A phenylalanine on a β-strand, with hydrophobic neighbours and many acidic side chains around it, marks this site on the endoribonuclease YbeY from Acidimicrobiales. The structures here are computed, as is the direction of every change in binding, and no measurement has confirmed them.

The target: MDNHELPTVETFDERSEDTTVVELDNLATLMAGVLNREGIASTGEASLTLVDPARIAELKAEHLDGDGSPTDVLSFPIDGIEGDSDETGVILVGDIVVCPSVAENQAGEHAGSTQDELALLVIHGSLHLTGWDHAEPEEQAKMWSREKELMIELHGQPARDPWGFDGNGSGSAPATDDGERS

The starting 64-residue minibinder: MTEEEAREILEIISRMSRRESRRYLKERGLSRYQHILLLFFAARFRTAEAMRRVYARLARILQQ

Folding the sequences together gives this model.
Amino acid sequence: MDNHELPTVETFDERSEDTTVVELDNLATLMAGVLNREGIASTGEASLTLVDPARIAELKAEHLDGDGSPTDVLSFPIDGIEGDSDETGVILVGDIVVCPSVAENQAGEHAGSTQDELALLVIHGSLHLTGWDHAEPEEQAKMWSREKELMIELHGQPARDPWGFDGNGSGSAPATDDGERS
Amino acid sequence: MTEEEAREILEIISRMSRRESRRYLKERGLSRYQHILLLFFAARFRTAEAMRRVYARLARILQQ
Repeated sequence: MDNHELPTVETFDERSEDTTVVELDNLATLMAGVLNREGIASTGEASLTLVDPARIAELKAEHLDGDGSPTDVLSFPIDGIEGDSDETGVILVGDIVVCPSVAENQAGEHAGSTQDELALLVIHGSLHLTGWDHAEPEEQAKMWSREKELMIELHGQPARDPWGFDGNGSGSAPATDDGERS
Repeated sequence: MTEEEAREILEIISRMSRRESRRYLKERGLSRYQHILLLFFAARFRTAEAMRRVYARLARILQQ
């Protein structure tokens, strides 16, 4: 790592059952690149944690008021891009939690391959850490456009179009042209 | 972890730098998940009313 302006991404693999192959160092490099493109420099620190489906479901249910079903990625912003812990201190951007087996199971209907899906989830989570949101349709469209830009620049063209930009404008969720997105 | 324990930890780390908070939480032997959630909530809530609601929610989450 010869770029002194990149944020630091610490990695953790907390899985005990999940056997999905993950190139964790590559995902951390991708995360650092995304955060840097979004304005986070060398004073920024973040983390990327891999978990089993049961654990991410528990975090989703307790943290996000979800129904307890497994999910693919969760983001926990701390300071974001406007945090200022002190004039010379570290900025804790936030933490991303990914479930690789969920990513693997959905990849064929989304980004195409497991590795492309994991990359997409890391980009998605990183944008959330920097303040992007997809609660409203207009915000979602902007966030997805940014995801595509970053995916192509920092990872490569995914095997399948998860956003639906090349089709009828529908994305991430299969099934309908104008259906609800998950 | 009890609501009282979560409140105590949140109050302590809210007075620390982020680097000190990370070290403190590691020294307490907390799980990776407790670490993530405590820092997340410490950063988000500053009013007494908001913090009271967070303490109860954190206690439920951190009992794992």

The binder's third helix lays Ile36, Leu37 and Phe40 against that phenylalanine, target Phe76, while arginines on helices 2 to 4 pair with target acids. Each trial makes one or two swaps in the reference, the best binder so far, and only a superior variant is carried forward.

Trial 1, R22Q/Y33E, is far inferior by the score. In the reference, Arg22 forms a salt bridge with target Glu45, and Tyr33 rests against target Glu14, Val51, Arg55 and Leu59. The variant cannot be placed reliably. Removing a positive charge and burying a negative one both look unfavorable on this acidic surface, but their effects cannot be separated.

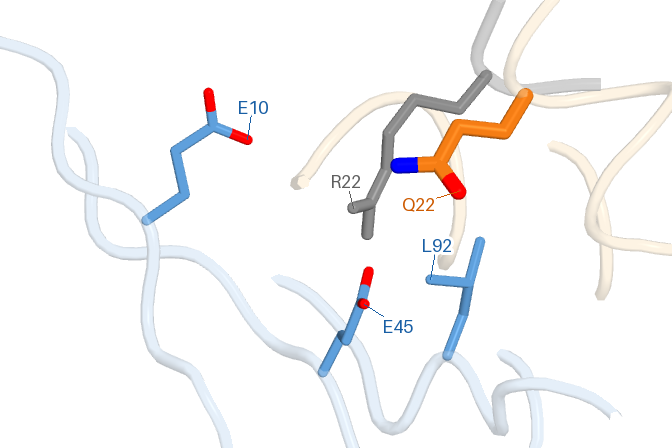
R22Q laid onto the earlier pose, with the old side chain gray, the new one orange, and target Glu10, Glu45 and Leu92 blue. The close-ups each come from a single predicted structure, whose polar contacts are dashed; the text goes by what most predictions agree on, which may be fewer bonds.

Trial 2 makes F41H, and the result is inferior by the score. Phe41, on helix 3, only grazes target His63, so its contacts do little to explain why the more polar histidine leaves the binding mode uncertain.

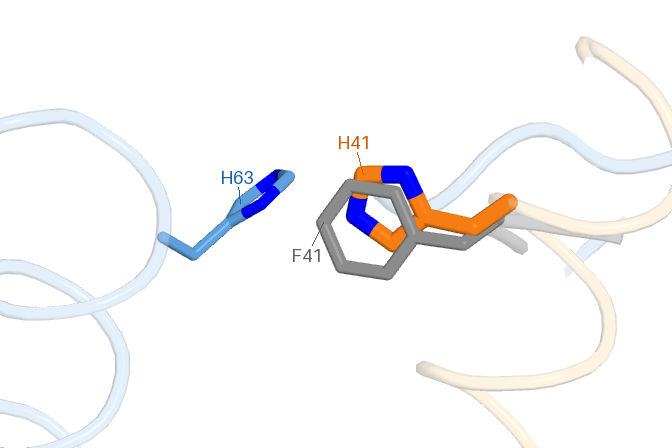
F41H overlaid on the earlier pose, beside target His63.

In trial 3, R57E/R60F scores as inferior, with no dependable pose. On helix 4, Arg57 hydrogen-bonds to the backbone of target Glu62 and His63 and pairs with Asp65, whereas Arg60 hardly reaches the target. A glutamate at 57 cannot donate those bonds and probably repels the acids, though Phe60 may contribute too.

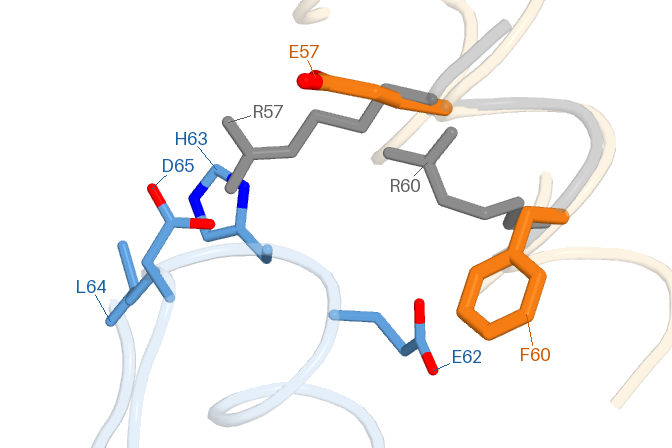
R57E/R60F on the earlier pose, with target Glu62, His63, Leu64 and Asp65.

Trial 4, L39N/R44Y, comes out inferior by the score. Binder Leu39 covers target Ile78, and binder Arg44 bonds to the backbone of target Pro77. The variant has no convincing placement. A short, polar asparagine is plausibly a poor partner for isoleucine, but either swap could be responsible.

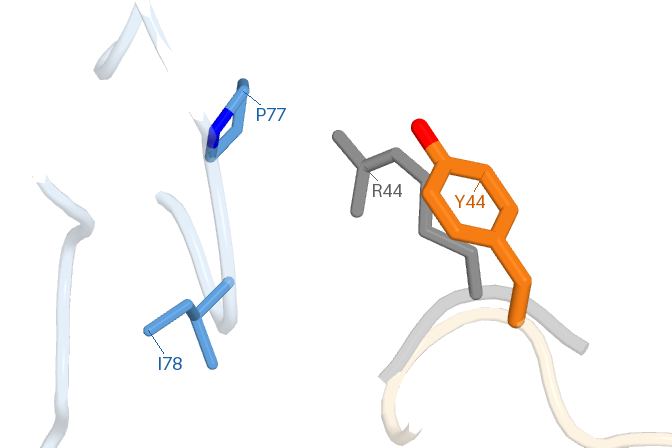
R44Y superimposed on the earlier pose, near target Pro77 and Ile78.

Trial 5 tries L37I, which is level with the reference by the score and is not kept. Both isomers sit against target Leu59 and Phe76, suggesting that this patch tolerates either branching pattern. Binder Arg57 loses its salt bridge to target Asp65, while new packing appears elsewhere.

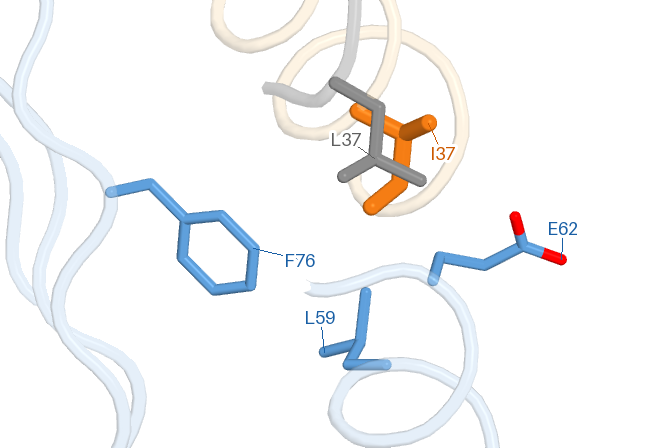
L37I among target Leu59, Glu62 and Phe76.

With R44Q, trial 6 leaves the score about unchanged. Glutamine gives up the backbone bond to target Pro77 and leans on target Leu64 instead, as binder Phe40 now does too. That bond seems replaceable, and the starting design remains the reference.

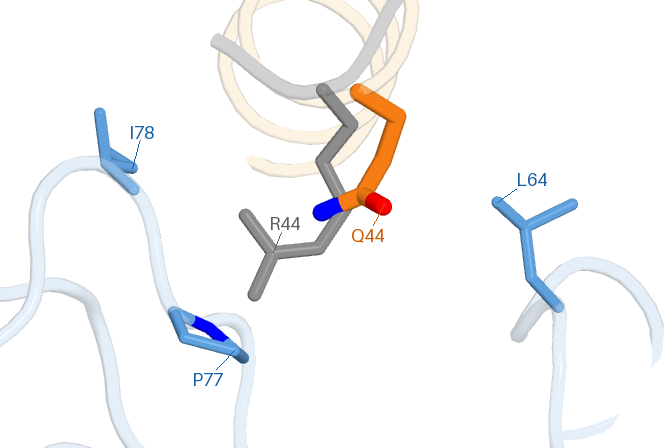
R44Q with target Leu64, Pro77 and Ile78.

Trial 7, R19H/M51R, is superior by the score and becomes the reference. On helix 2, Arg19 pairs with target Glu45 and touches Val90; His19 instead makes a backbone hydrogen bond with Asp86 in a target loop. Position 51, on helix 4, has no lasting target contact either way. The loop contact may be the benefit, but neither swap is tested alone.

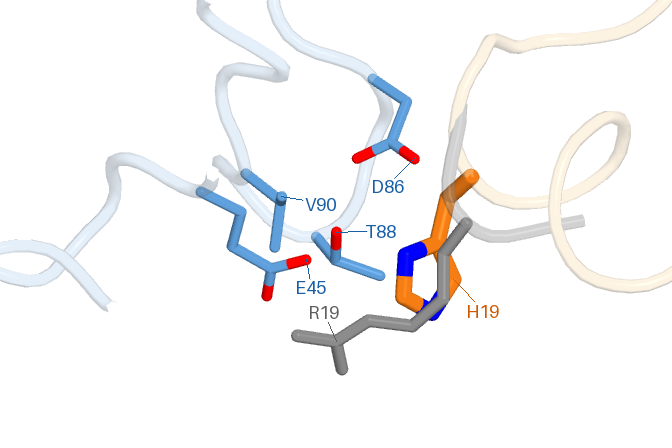
R19H with target Glu45, Asp86, Thr88 and Val90.

Trial 8 makes Y33K, far inferior by the score. Tyr33 lies against target Arg55 and Leu59, and with lysine no reliable pose emerges. Since variants with either charge here fare badly, the likely need is for the ring's broad, uncharged packing surface.

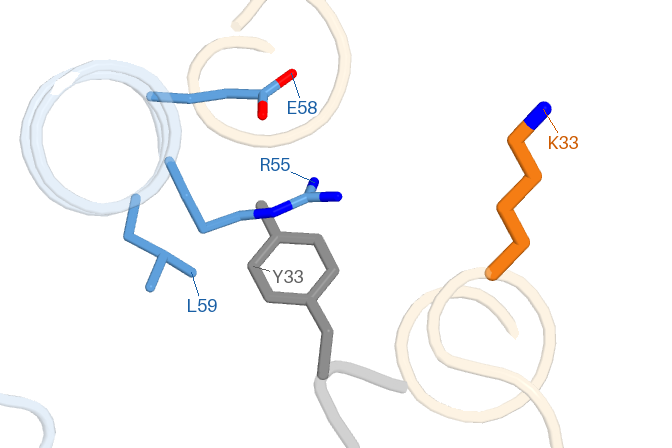
Y33K laid onto the earlier pose, by target Arg55, Glu58 and Leu59.

In trial 9, the score rates R57N inferior. Arg57 donates a hydrogen bond to the backbone of target Glu62, a residue that asparagine scarcely reaches. Lost length, and perhaps lost charge, would account for this.

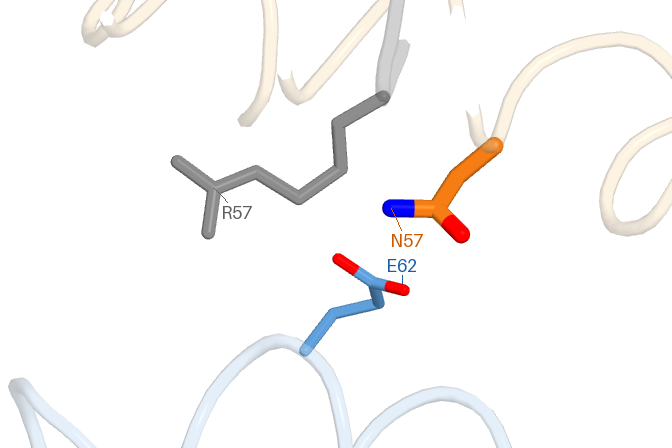
R57N next to target Glu62.

Trial 10, R32S/R44H, proves far inferior by the score and yields no trustworthy pose. Arg32, on helix 3, lies against target Phe12 and Glu14, hydrogen-bonds to Ser47 and pairs with Asp95. Serine is too small to do all that. Arg44 has no stable contact in this reference, so R32S is the likelier cause, though it is not isolated.

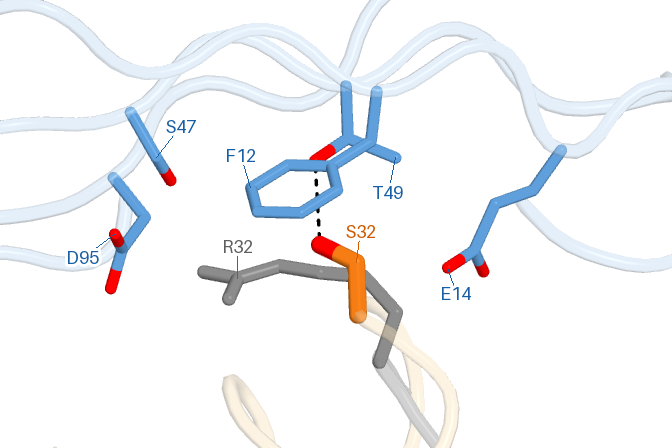
R32S with target Phe12, Glu14, Ser47, Thr49 and Asp95.

Trial 11 combines F40Y/R57Y and roughly ties on the score, so the reference stands. Tyr40 keeps the packing on target Phe76 and Pro77, while Tyr57 replaces the backbone bond to target Glu62 with packing against that residue. Set beside R57N, this hints that reach matters at 57, although the two swaps could offset each other.

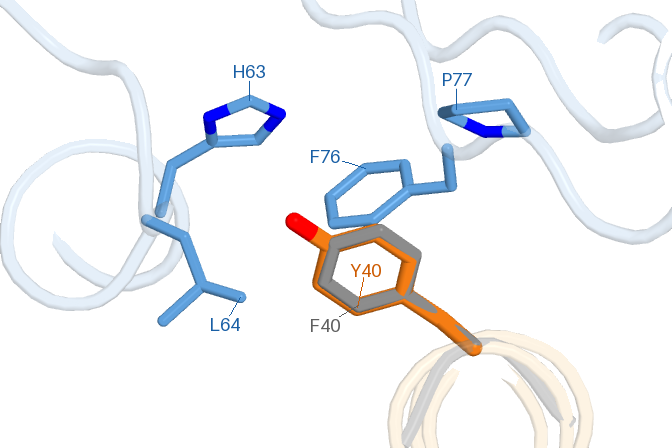
F40Y with target His63, Leu64, Phe76 and Pro77.

Trial 12 applies R44Q to the current reference, and the score is essentially the same. Neither side chain holds a target contact here, so there is apparently little to lose. The swap is not kept.

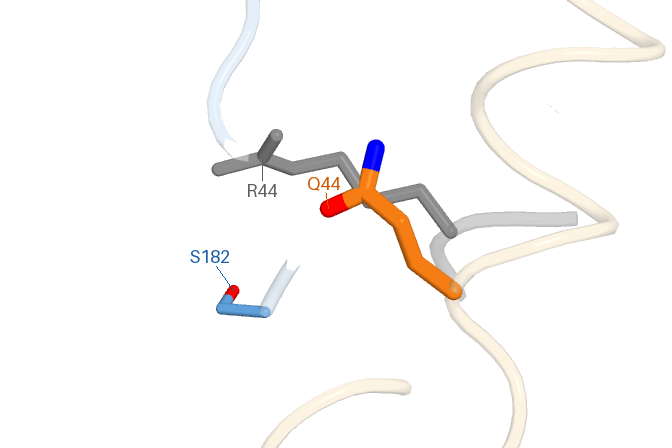
R44Q with target Ser182.

In trial 13, F40V is superior by the score and is carried forward. Where Phe40 meets target Phe76 and Pro77, valine meets Glu62, His63 and Phe76, and the binder shifts. Binder Arg18 gains a bond to the backbone of target Ile78, and His19 settles against target Ser85 and Leu92, while salt bridges to target Asp79 and Glu45 are lost. The smaller side chain probably lets helix 3 seat differently, bringing helix 2 along.

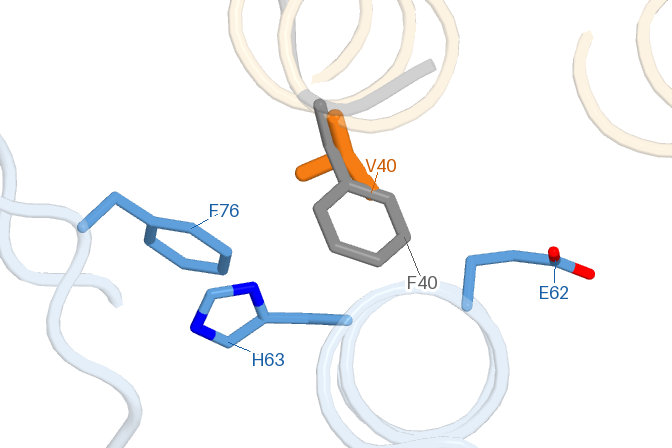
F40V with the old binder laid onto the new pose, near target Glu62, His63 and Phe76.

Trial 14, H35Q, is far superior by the score and gives the new reference. Neither residue at this helix 3 position steadily touches the target, so direct contacts do not explain the gain. Elsewhere, binder Lys26 pairs with target Glu10, Arg18 bonds to the backbone of target Pro77, and Arg22 meets target Ile78, while some other packing is lost. An indirect effect on how the helices sit is possible.

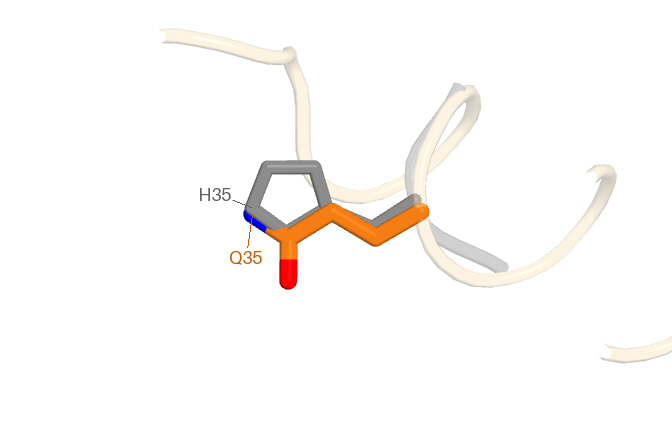
H35Q, with no target residue near enough to draw.

Trial 15 brings E20R/F45Y, superior by the score, and both swaps are kept. In a binder loop, Phe45 has no lasting target contact, whereas Tyr45, with its added hydroxyl, hydrogen-bonds to target Glu62. Binder Arg44 loses its salt bridge to that glutamate. Arg20 stays off the interface, like the glutamate it replaces, but its charge may suit the acidic target at a distance, so the credit cannot be assigned.

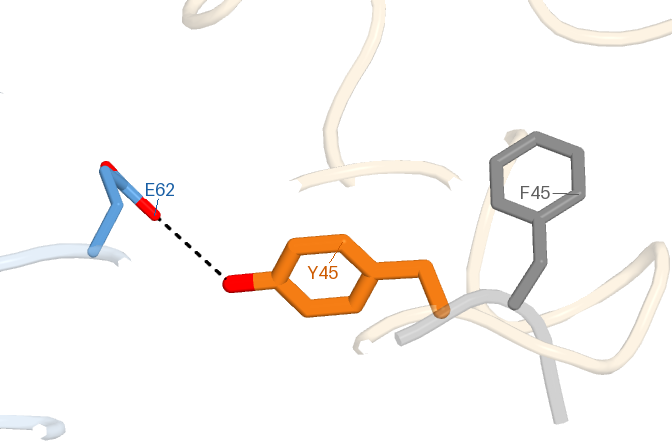
F45Y beside target Glu62.

For trial 16, R18Y/V40F is far inferior by the score. Tyr18 touches target Ile78 but lacks arginine's bond to its backbone. Phe40 keeps target Glu62 and His63 but loses Phe76, and binder Tyr45 loses its hydrogen bond. The large ring may no longer fit the shifted pose, though the change at 18 could matter as much.

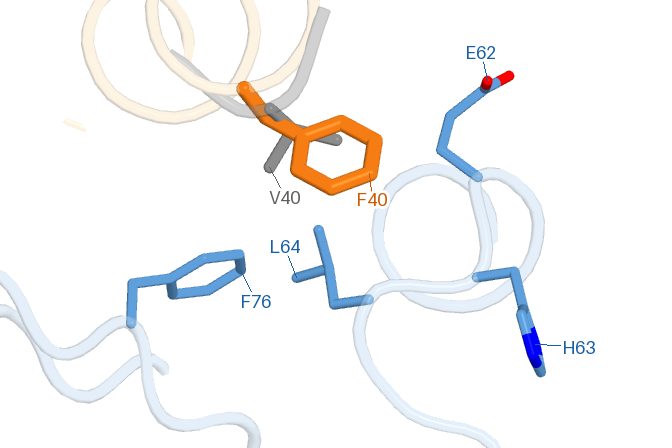
V40F with target Glu62, His63, Leu64 and Phe76.

Trial 17, K26R, scores on a par with the reference, so lysine stays. From helix 2, arginine keeps the salt bridge to target Glu10 and adds one to Glu45. The extra pair may barely repay the cost of shedding water and ordering the side chains.

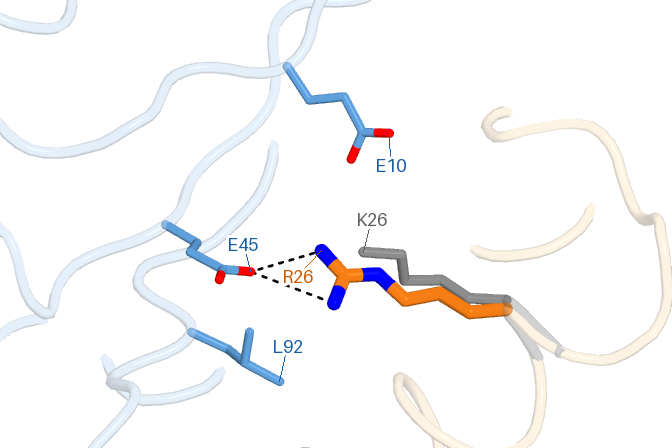
K26R with target Glu10, Glu45 and Leu92.

Trial 18 makes R44Q in this reference, where it is inferior by the score. Arg44 now bonds to the backbone of target Glu62, lies against Glu62 and Asp65, and forms a salt bridge with Asp65. Glutamine retains only the backbone bond, and binder Tyr45 loses its hydrogen bond too. A swap that is neutral in trials 6 and 12 probably costs here because the arginine has acquired a charged partner.

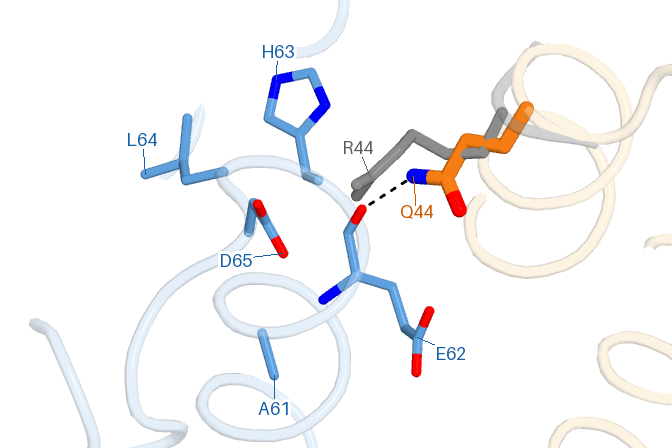
R44Q with target Ala61, Glu62, His63, Leu64 and Asp65.

The best design is the one from trial 15, carrying R19H/E20R/H35Q/F40V/F45Y/M51R. It is far superior to the start by the score, and its interface is predicted with confidence.

Its sequence: MTEEEAREILEIISRMSRHRSRRYLKERGLSRYQQILLLVFAARYRTAEARRRVYARLARILQQ

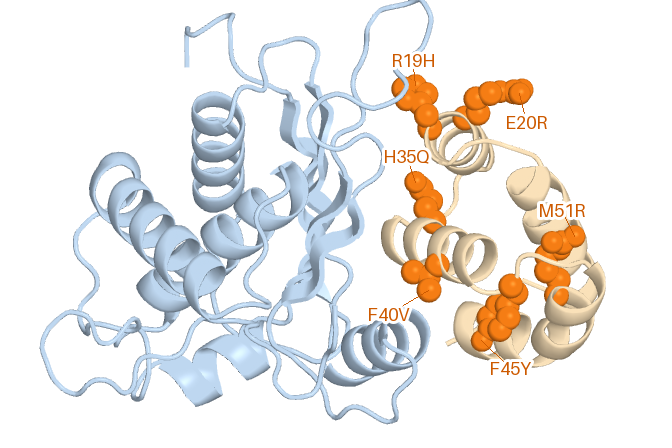
The whole final complex, with the target pale blue, the binder pale orange and the side chains that differ from the start as orange spheres.

Against this target, the predictions favor a hydrophobic helix face over target Leu59 and Phe76: an aromatic ring at binder position 33, aliphatic side chains at 36 and 37, and a compact valine at 40. Around it they favor long, positive side chains, with Arg32 reaching target Glu10 and Asp95, Arg44 reaching target Asp65, Arg18 bonding to the backbone of target Ile78, and lysine or arginine at 26. In the best model, His19 lies along the target's acidic loop, while Tyr45 and Arg57 engage target Glu62. Glutamine is strongly preferred to histidine at 35, despite making no steady contact.

The predictions argue against a charge at binder position 33, histidine at 41, asparagine at 57, and glutamine at 44 once that arginine has its salt bridge. Paired swaps also cast suspicion on shortening Arg32, placing an acid at 57, and putting aromatic rings at 18 and 40 in the shifted pose.